This site on an AsnC family transcriptional regulator from Rhodobacterales poses a mixed chemical problem. Nonpolar side chains from a helix and adjoining loops lie beside a strand with backbone groups open to hydrogen bonding, and both acidic and basic residues border them. The binder, a nanobody, has to cover the greasy surface while satisfying its polar neighbors. None of these binders was made or assayed; all structures and binding effects are computed.

Target sequence: MRCVFVQFRCMPGKTYEVADAIYDREVVSELYSTSGDYDLIAKVYVPADQDVGRFLSENLFDIPGIQRTLTTMTFKAF

Starting nanobody: QVQLQESGGGLVQPGGSLRLSCAASGFTISSAAMSWVRQAPGEGREWVSFITARDGKTWYADSVKGRFTIARDNVKNTLYLLMDSLKSDDTAVYYCAKTVLGPDANLDLYWGQGTQVTVSS

Folding the sequences together gives this model.
Amino acid sequence: MRCVFVQFRCMPGKTYEVADAIYDREVVSELYSTSGDYDLIAKVYVPADQDVGRFLSENLFDIPGIQRTLTTMTFKAF
Amino acid sequence: QVQLQESGGGLVQPGGSLRLSCAASGFTISSAAMSWVRQAPGEGREWVSFITARDGKTWYADSVKGRFTIARDNVKNTLYLLMDSLKSDDTAVYYCAKTVLGPDANLDLYWGQGTQVTVSS
Repeated sequence: MRCVFVQFRCMPGKTYEVADAIYDREVVSELYSTSGDYDLIAKVYVPADQDVGRFLSENLFDIPGIQRTLTTMTFKAF
Repeated sequence: QVQLQESGGGLVQPGGSLRLSCAASGFTISSAAMSWVRQAPGEGREWVSFITARDGKTWYADSVKGRFTIARDNVKNTLYLLMDSLKSDDTAVYYCAKTVLGPDANLDLYWGQGTQVTVSS
């Protein structure tokens, strides 16, 4: 399993609906609302033998209300 | 190379109907999730409808549910928004948007130029 972080910028007024949909996909271990340019951050576990972009597209990016995302890859957990 | 051209907007009376079209080029319309988004004067953008890429499942905002229908025509490579029972609150510029998977697995949207819908008595 590979850990990535995904930040979501949501359409105005849609953050809670997007958060509920993300949570229901059951691919996210932690989900938080955030300040700044993005509205949500998710900790996502991706199977090590899968393409990260395809996994995110198939599981998370088919949700209405997402305006933009930023994916942060990780290398090592401490 | 991706292009989205909206058309079909205009002036319509309350209770009327319109069909918006979004002609797509540079990609196959069934290969991407597609949206209709509207922006009324002085307001932010509101997500109206969404259709998934693969299985074509649809979503509608509560404000338009039961009145609007999103559909695509794969032969004409065109996305539609069928609008019935139009109300003055539906007055807005309507945009077609394509979900784009960018480098580093980031989601972004590619927007058309929009078509104006005006509902007035």

Numbering is sequential along each chain, with no antibody scheme applied. In the starting model, the binder's CDR3 runs along the target strand from R68 to T71, while CDR2 and framework residue W47 cover the target loop from D62 to I66. Each step is made on the current lead, initially this design, and changes carry forward only when they produce a new lead.

## Step 1: L107W + L109Y

Two CDR3 leucines become aromatic. L107 sits against target F61, I66, R68 and T69 and shares backbone hydrogen bonding with T69, while L109 only grazes I66 and Q67. It would seem that the pair leaves predicted affinity far lower. No reliable complex emerges. Crowding at 107 is plausible, but the two changes cannot be separated.

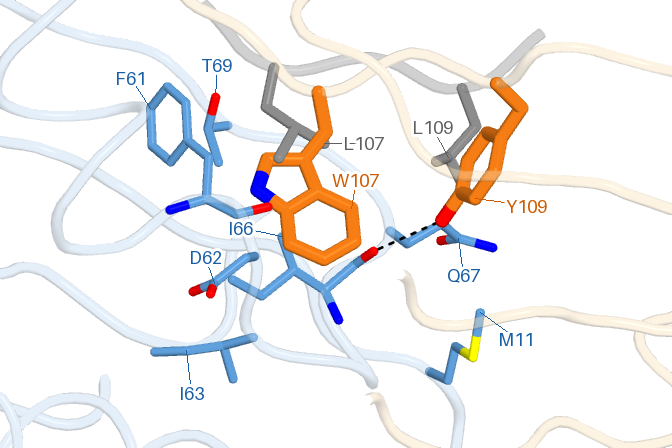
L107W + L109Y near target F61, I66, Q67 and T69, with old side chains gray, new ones orange and target residues blue. In every panel, a dashed line is a polar contact in that particular model; the text goes by what most predictions agree on, which may be fewer bonds.

## Step 2: W59D + L107S

CDR2 residue W59, which rests on target K14 and P64, becomes aspartate, and binder L107, against F61 and I66, becomes serine. Together they may render the binder far less potent in predicted binding. The model cannot place it with confidence. Lost nonpolar surface is a likely cause, at either position or both.

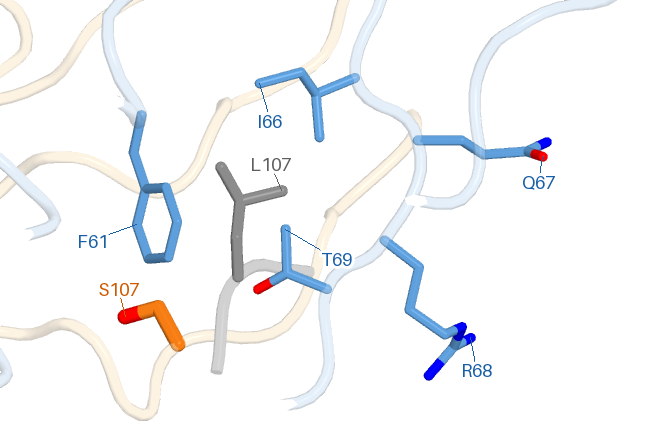
L107S laid onto the earlier design's pose, beside target F61, I66, R68 and T69.

## Step 3: A105G

A105 in CDR3 touches target T71 and hydrogen bonds to it through the backbone. The A105G substitution is predicted to be roughly neutral for affinity and is not kept. Glycine only brushes target G53, L56, F61 and T71, and binder L107 loses its backbone pairing with T69. The methyl group apparently adds little, though it is unclear why the lost hydrogen bonds cost no more.

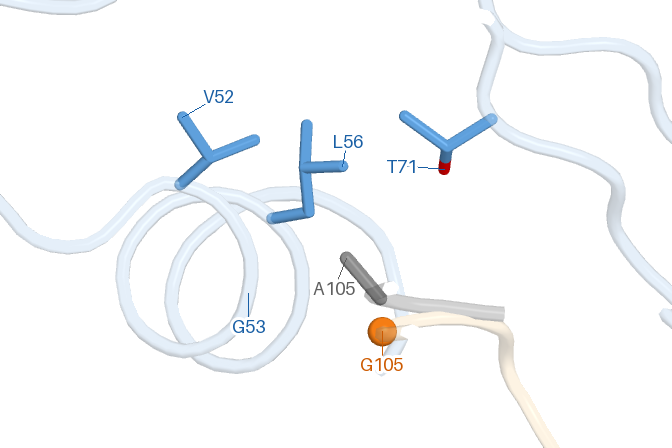
A105G with target V52, G53, L56 and T71.

## Step 4: A105G + L109D

The same glycine beside target T71 now comes with an aspartate replacing binder L109, which skims I66 and Q67. If both changes are made, the binder is expected to bind far worse. Its placement becomes uncertain. Since A105G alone is about neutral, suspicion falls on L109D or the combination, although the light contacts of L109 do not explain so large a loss.

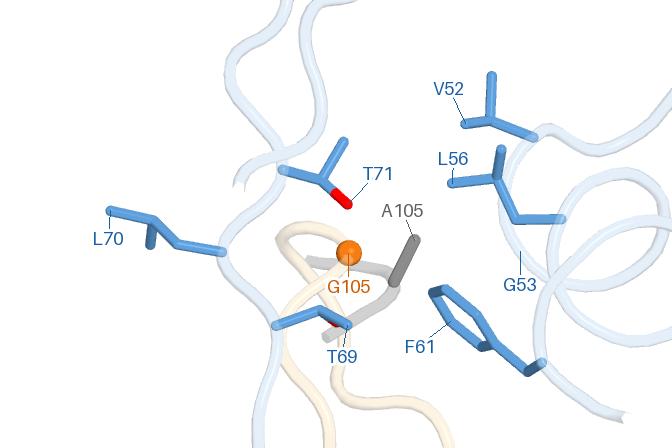
A105G superposed on the earlier design's pose, near target V52, L56, F61 and T71.

## Step 5: N106I

N106 in CDR3 lies against target T69 and L70 and hydrogen bonds to the backbone of T71. Carrying N106I, the binder is modelled to bind far worse than the current lead. No dependable binding geometry results, perhaps because an isoleucine side chain cannot supply that hydrogen bond.

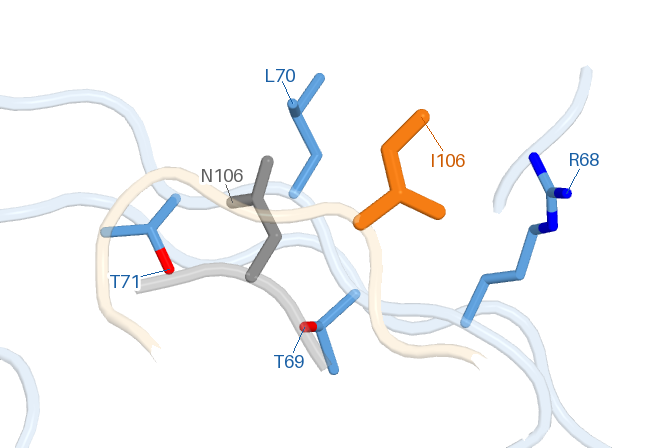
N106I beside target R68, T69, L70 and T71.

## Step 6: N106T

Threonine now replaces the binder asparagine that reaches the backbone of target T71. By prediction, N106T is likely a large setback. The complex is again poorly defined. Threonine can hydrogen bond, but its shorter, branched side chain may not reach the same partner.

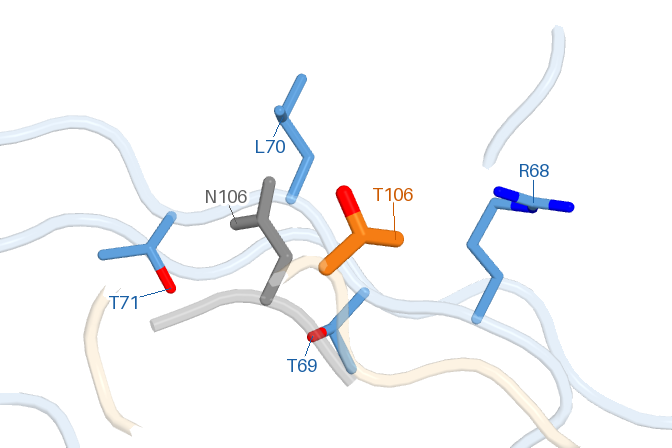
N106T overlaid on the earlier design's pose, with target R68 through T71.

## Step 7: L107M

Binder L107, nestled among target F61, I66, R68 and T69, becomes methionine. It would seem that L107M leaves computed affinity far higher, and this variant becomes the current lead. Methionine keeps the same neighbors and the backbone bonds to T69, so the contacts alone do not explain the gain. Its flexible, unbranched chain may fit the space more comfortably.

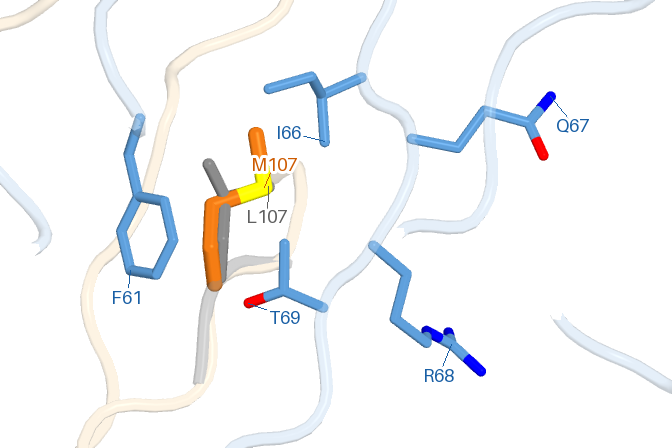
L107M among target F61, I66, R68 and T69.

## Step 8: F50V + M107K

CDR2 residue F50, which covers target D62, I63 and P64, shrinks to valine, while binder M107, against F61, I66, R68 and T69, becomes lysine. These changes may render the binder far weaker than the current lead, according to the prediction. No credible arrangement is found. Lysine would put a positive charge among nonpolar groups and near target R68, and valine would cover less of the loop; either could contribute.

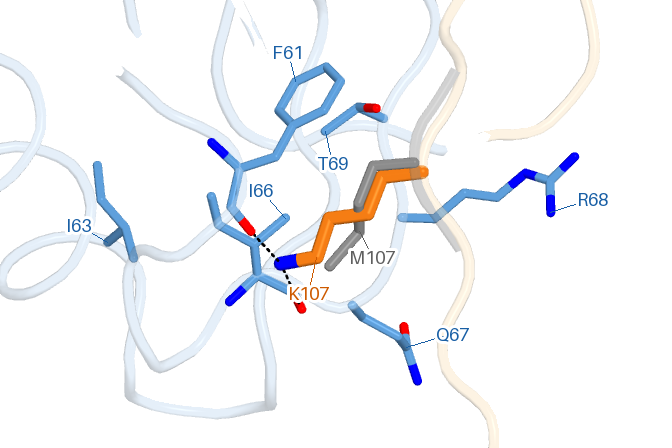
M107K with target F61, I63, I66 and R68.

## Step 9: M107I

Isoleucine takes the place of binder M107 between target F61 and the strand carrying T69. The substitution is predicted to reduce affinity sharply, and the bound position is unresolved. Hydrophobicity alone seems insufficient here. Branching next to the backbone may spoil the fit or the pairing with T69.

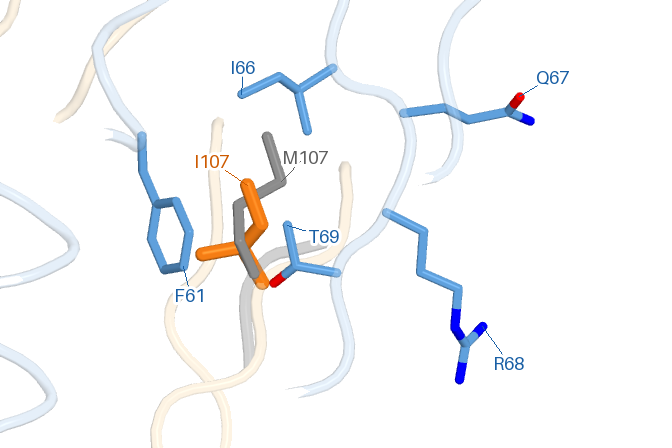
M107I next to target F61, I66, R68 and T69.

## Step 10: R54G + W59Y

In the current lead's CDR2, R54 forms a salt bridge with target E58 and W59 leans on P64. If both are replaced, the binder is expected to bind much worse. The model offers no trustworthy complex. Losing the charge pair, loosening the loop with glycine or shrinking the aromatic ring could each be responsible.

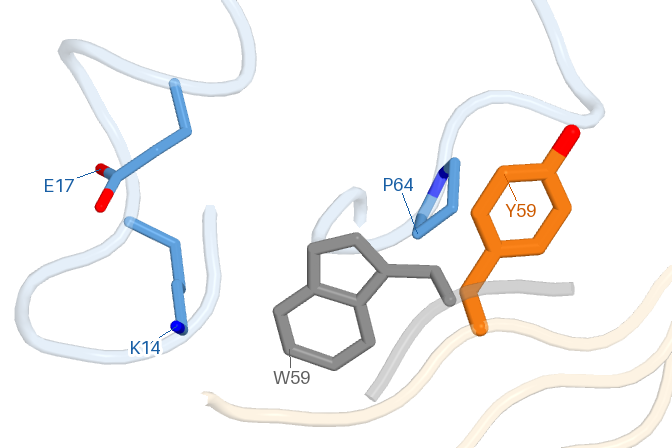
W59Y near target K14, E17 and P64.

## Step 11: A105L

Binder A105, whose contact is with target T71, grows to leucine. Carrying A105L, the binder is predicted to bind better, and the change joins L107M in the current lead. Leucine retains the packing and backbone bond at T71 and also reaches V52 on the target helix. That added nonpolar contact, beyond the reach of alanine or glycine, probably accounts for the gain.

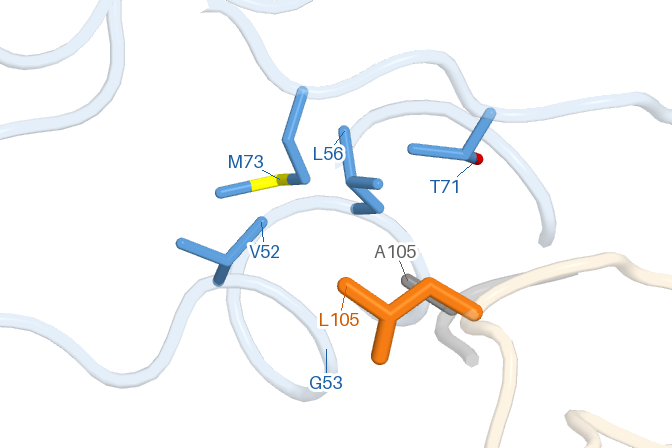
A105L with target V52, L56, T71 and M73.

## Step 12: N106H

Histidine replaces binder N106, which touches target T69 and L70 and bonds to the T71 backbone. N106H is likely a setback for predicted binding, though milder than isoleucine or threonine. Histidine keeps the hydrogen bond but now lies against L70 and T71. The retained bond may limit the damage, while the larger ring probably fits less well.

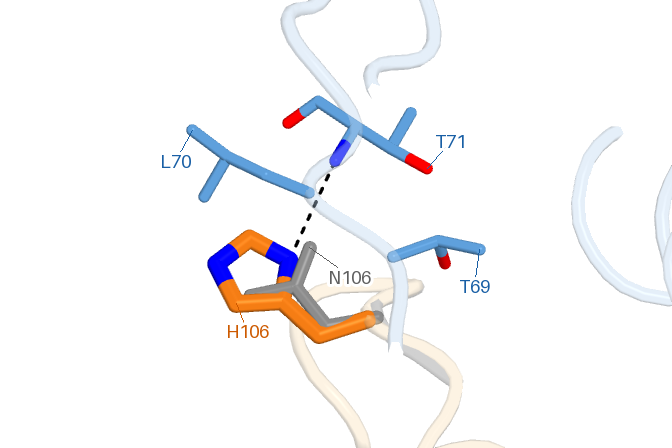
N106H beside target T69, L70 and T71.

## Step 13: F50R

Binder F50, lying over target D62, I63 and P64, becomes arginine. It would seem that F50R leaves modelled affinity far lower. Arginine hydrogen bonds to the backbone of target F61 and I66, and binder T52, R54 and W59 pick up contacts with P64, R25 and M11, respectively. However, binder M107 loses its packing against R68 and its backbone pairing with T69. The shifted interface apparently cannot make up for the missing ring and disturbed strand.

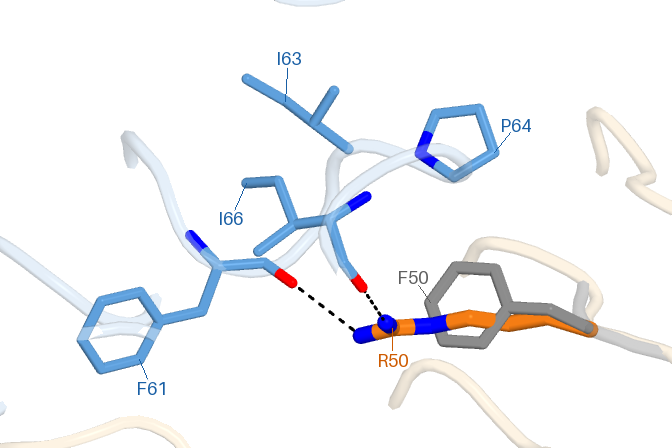
F50R with the old binder laid onto the new pose, near target F61, I63, P64 and I66.

## Step 14: F50V

Valine now replaces the same phenylalanine over the target loop, with no accompanying change. F50V may render the binder far less potent in computed binding. Valine reaches only P64, and binder A53 and R54 lose their backbone hydrogen bonds to D62, although R54 gains packing against E58. The ring probably both covers the loop and holds CDR2 in position.

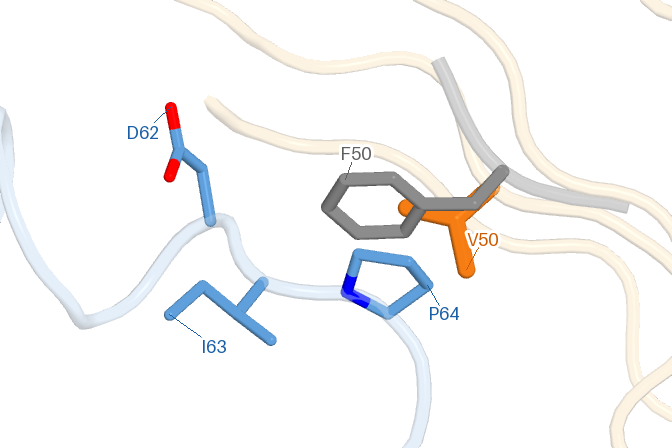
F50V with target D62, I63 and P64.

## Step 15: D104T

D104 in CDR3 makes only glancing contact with target T71. The D104T substitution reduces predicted affinity. Threonine touches T71 just as lightly, so the contacts give no explanation. Aspartate may help shape the CDR3 loop.

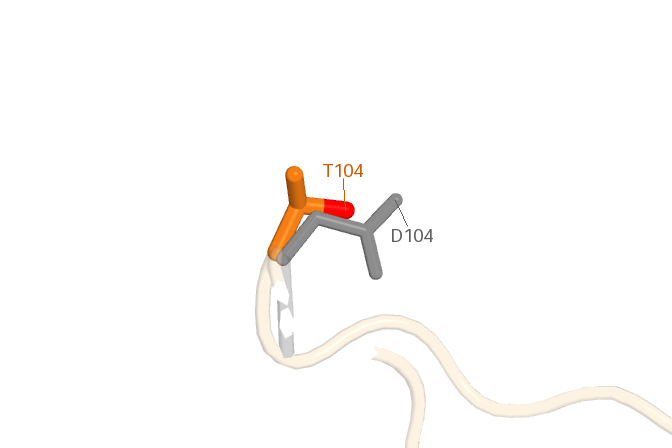
D104T, with no target residue close enough to be drawn.

## Step 16: A33N + T52R

A33 in CDR1 scarcely meets target D62, while T52 in CDR2 rests against it. If both changes are made, the binder is expected to bind better, and the pair enters the current lead. N33 and R52 both press against D62, and R52 forms a salt bridge with it despite lying near the like-charged target R25. Binder R54 also gains a salt bridge to D62, as the backbone bonds from A53 and R54 disappear. Framework V37 and W47 add contacts with target M11 and K14, respectively. Charge pairing around D62 plausibly helps, but neither change can be credited alone.

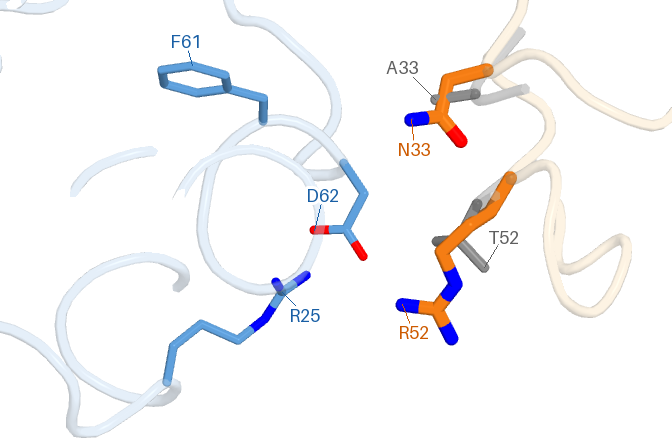
A33N + T52R near target R25, F61 and D62.

## The resulting design and what the target favors

The best design of the series carries A33N + T52R + A105L + L107M. It is predicted to bind far better than the start, and its interface is modelled with confidence.

Final sequence: QVQLQESGGGLVQPGGSLRLSCAASGFTISSANMSWVRQAPGEGREWVSFIRARDGKTWYADSVKGRFTIARDNVKNTLYLLMDSLKSDDTAVYYCAKTVLGPDLNMDLYWGQGTQVTVSS

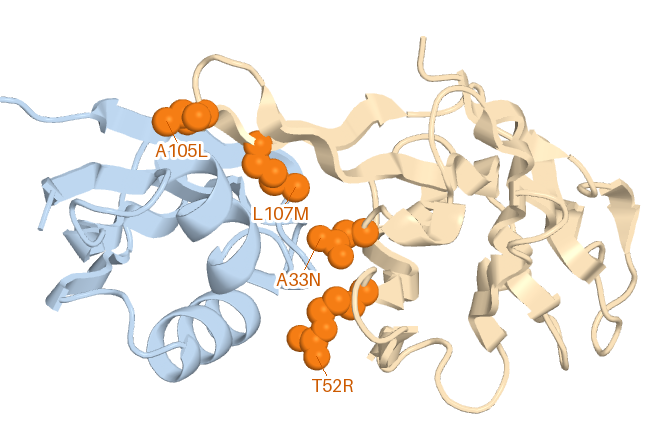
The whole final complex, with the target pale blue, the binder pale orange and side chains that differ from the start as orange spheres.

The predictions favor a CDR3 that hydrogen bonds along the target strand and fills the nonpolar space beside it. That means flexible methionine at binder position 107 against target F61 and I66, asparagine at 106 for the T71 backbone, and leucine at 105 to reach V52. Binder L101 on F61 and D108 paired with R68 complete this face, though neither is varied here.

Over the target loop, the predictions favor aromatic F50, with binder W47 and W59 also covering P64, and N33, R52 and R54 as a polar and basic group around target D62.

They disfavor branching next to the backbone at binder positions 106 and 107, histidine at 106, valine or arginine at 50, and threonine at 104. Tryptophan, serine or lysine at 107 and the replacements at 54, 59 and 109 also warrant caution, although that evidence comes only from paired changes.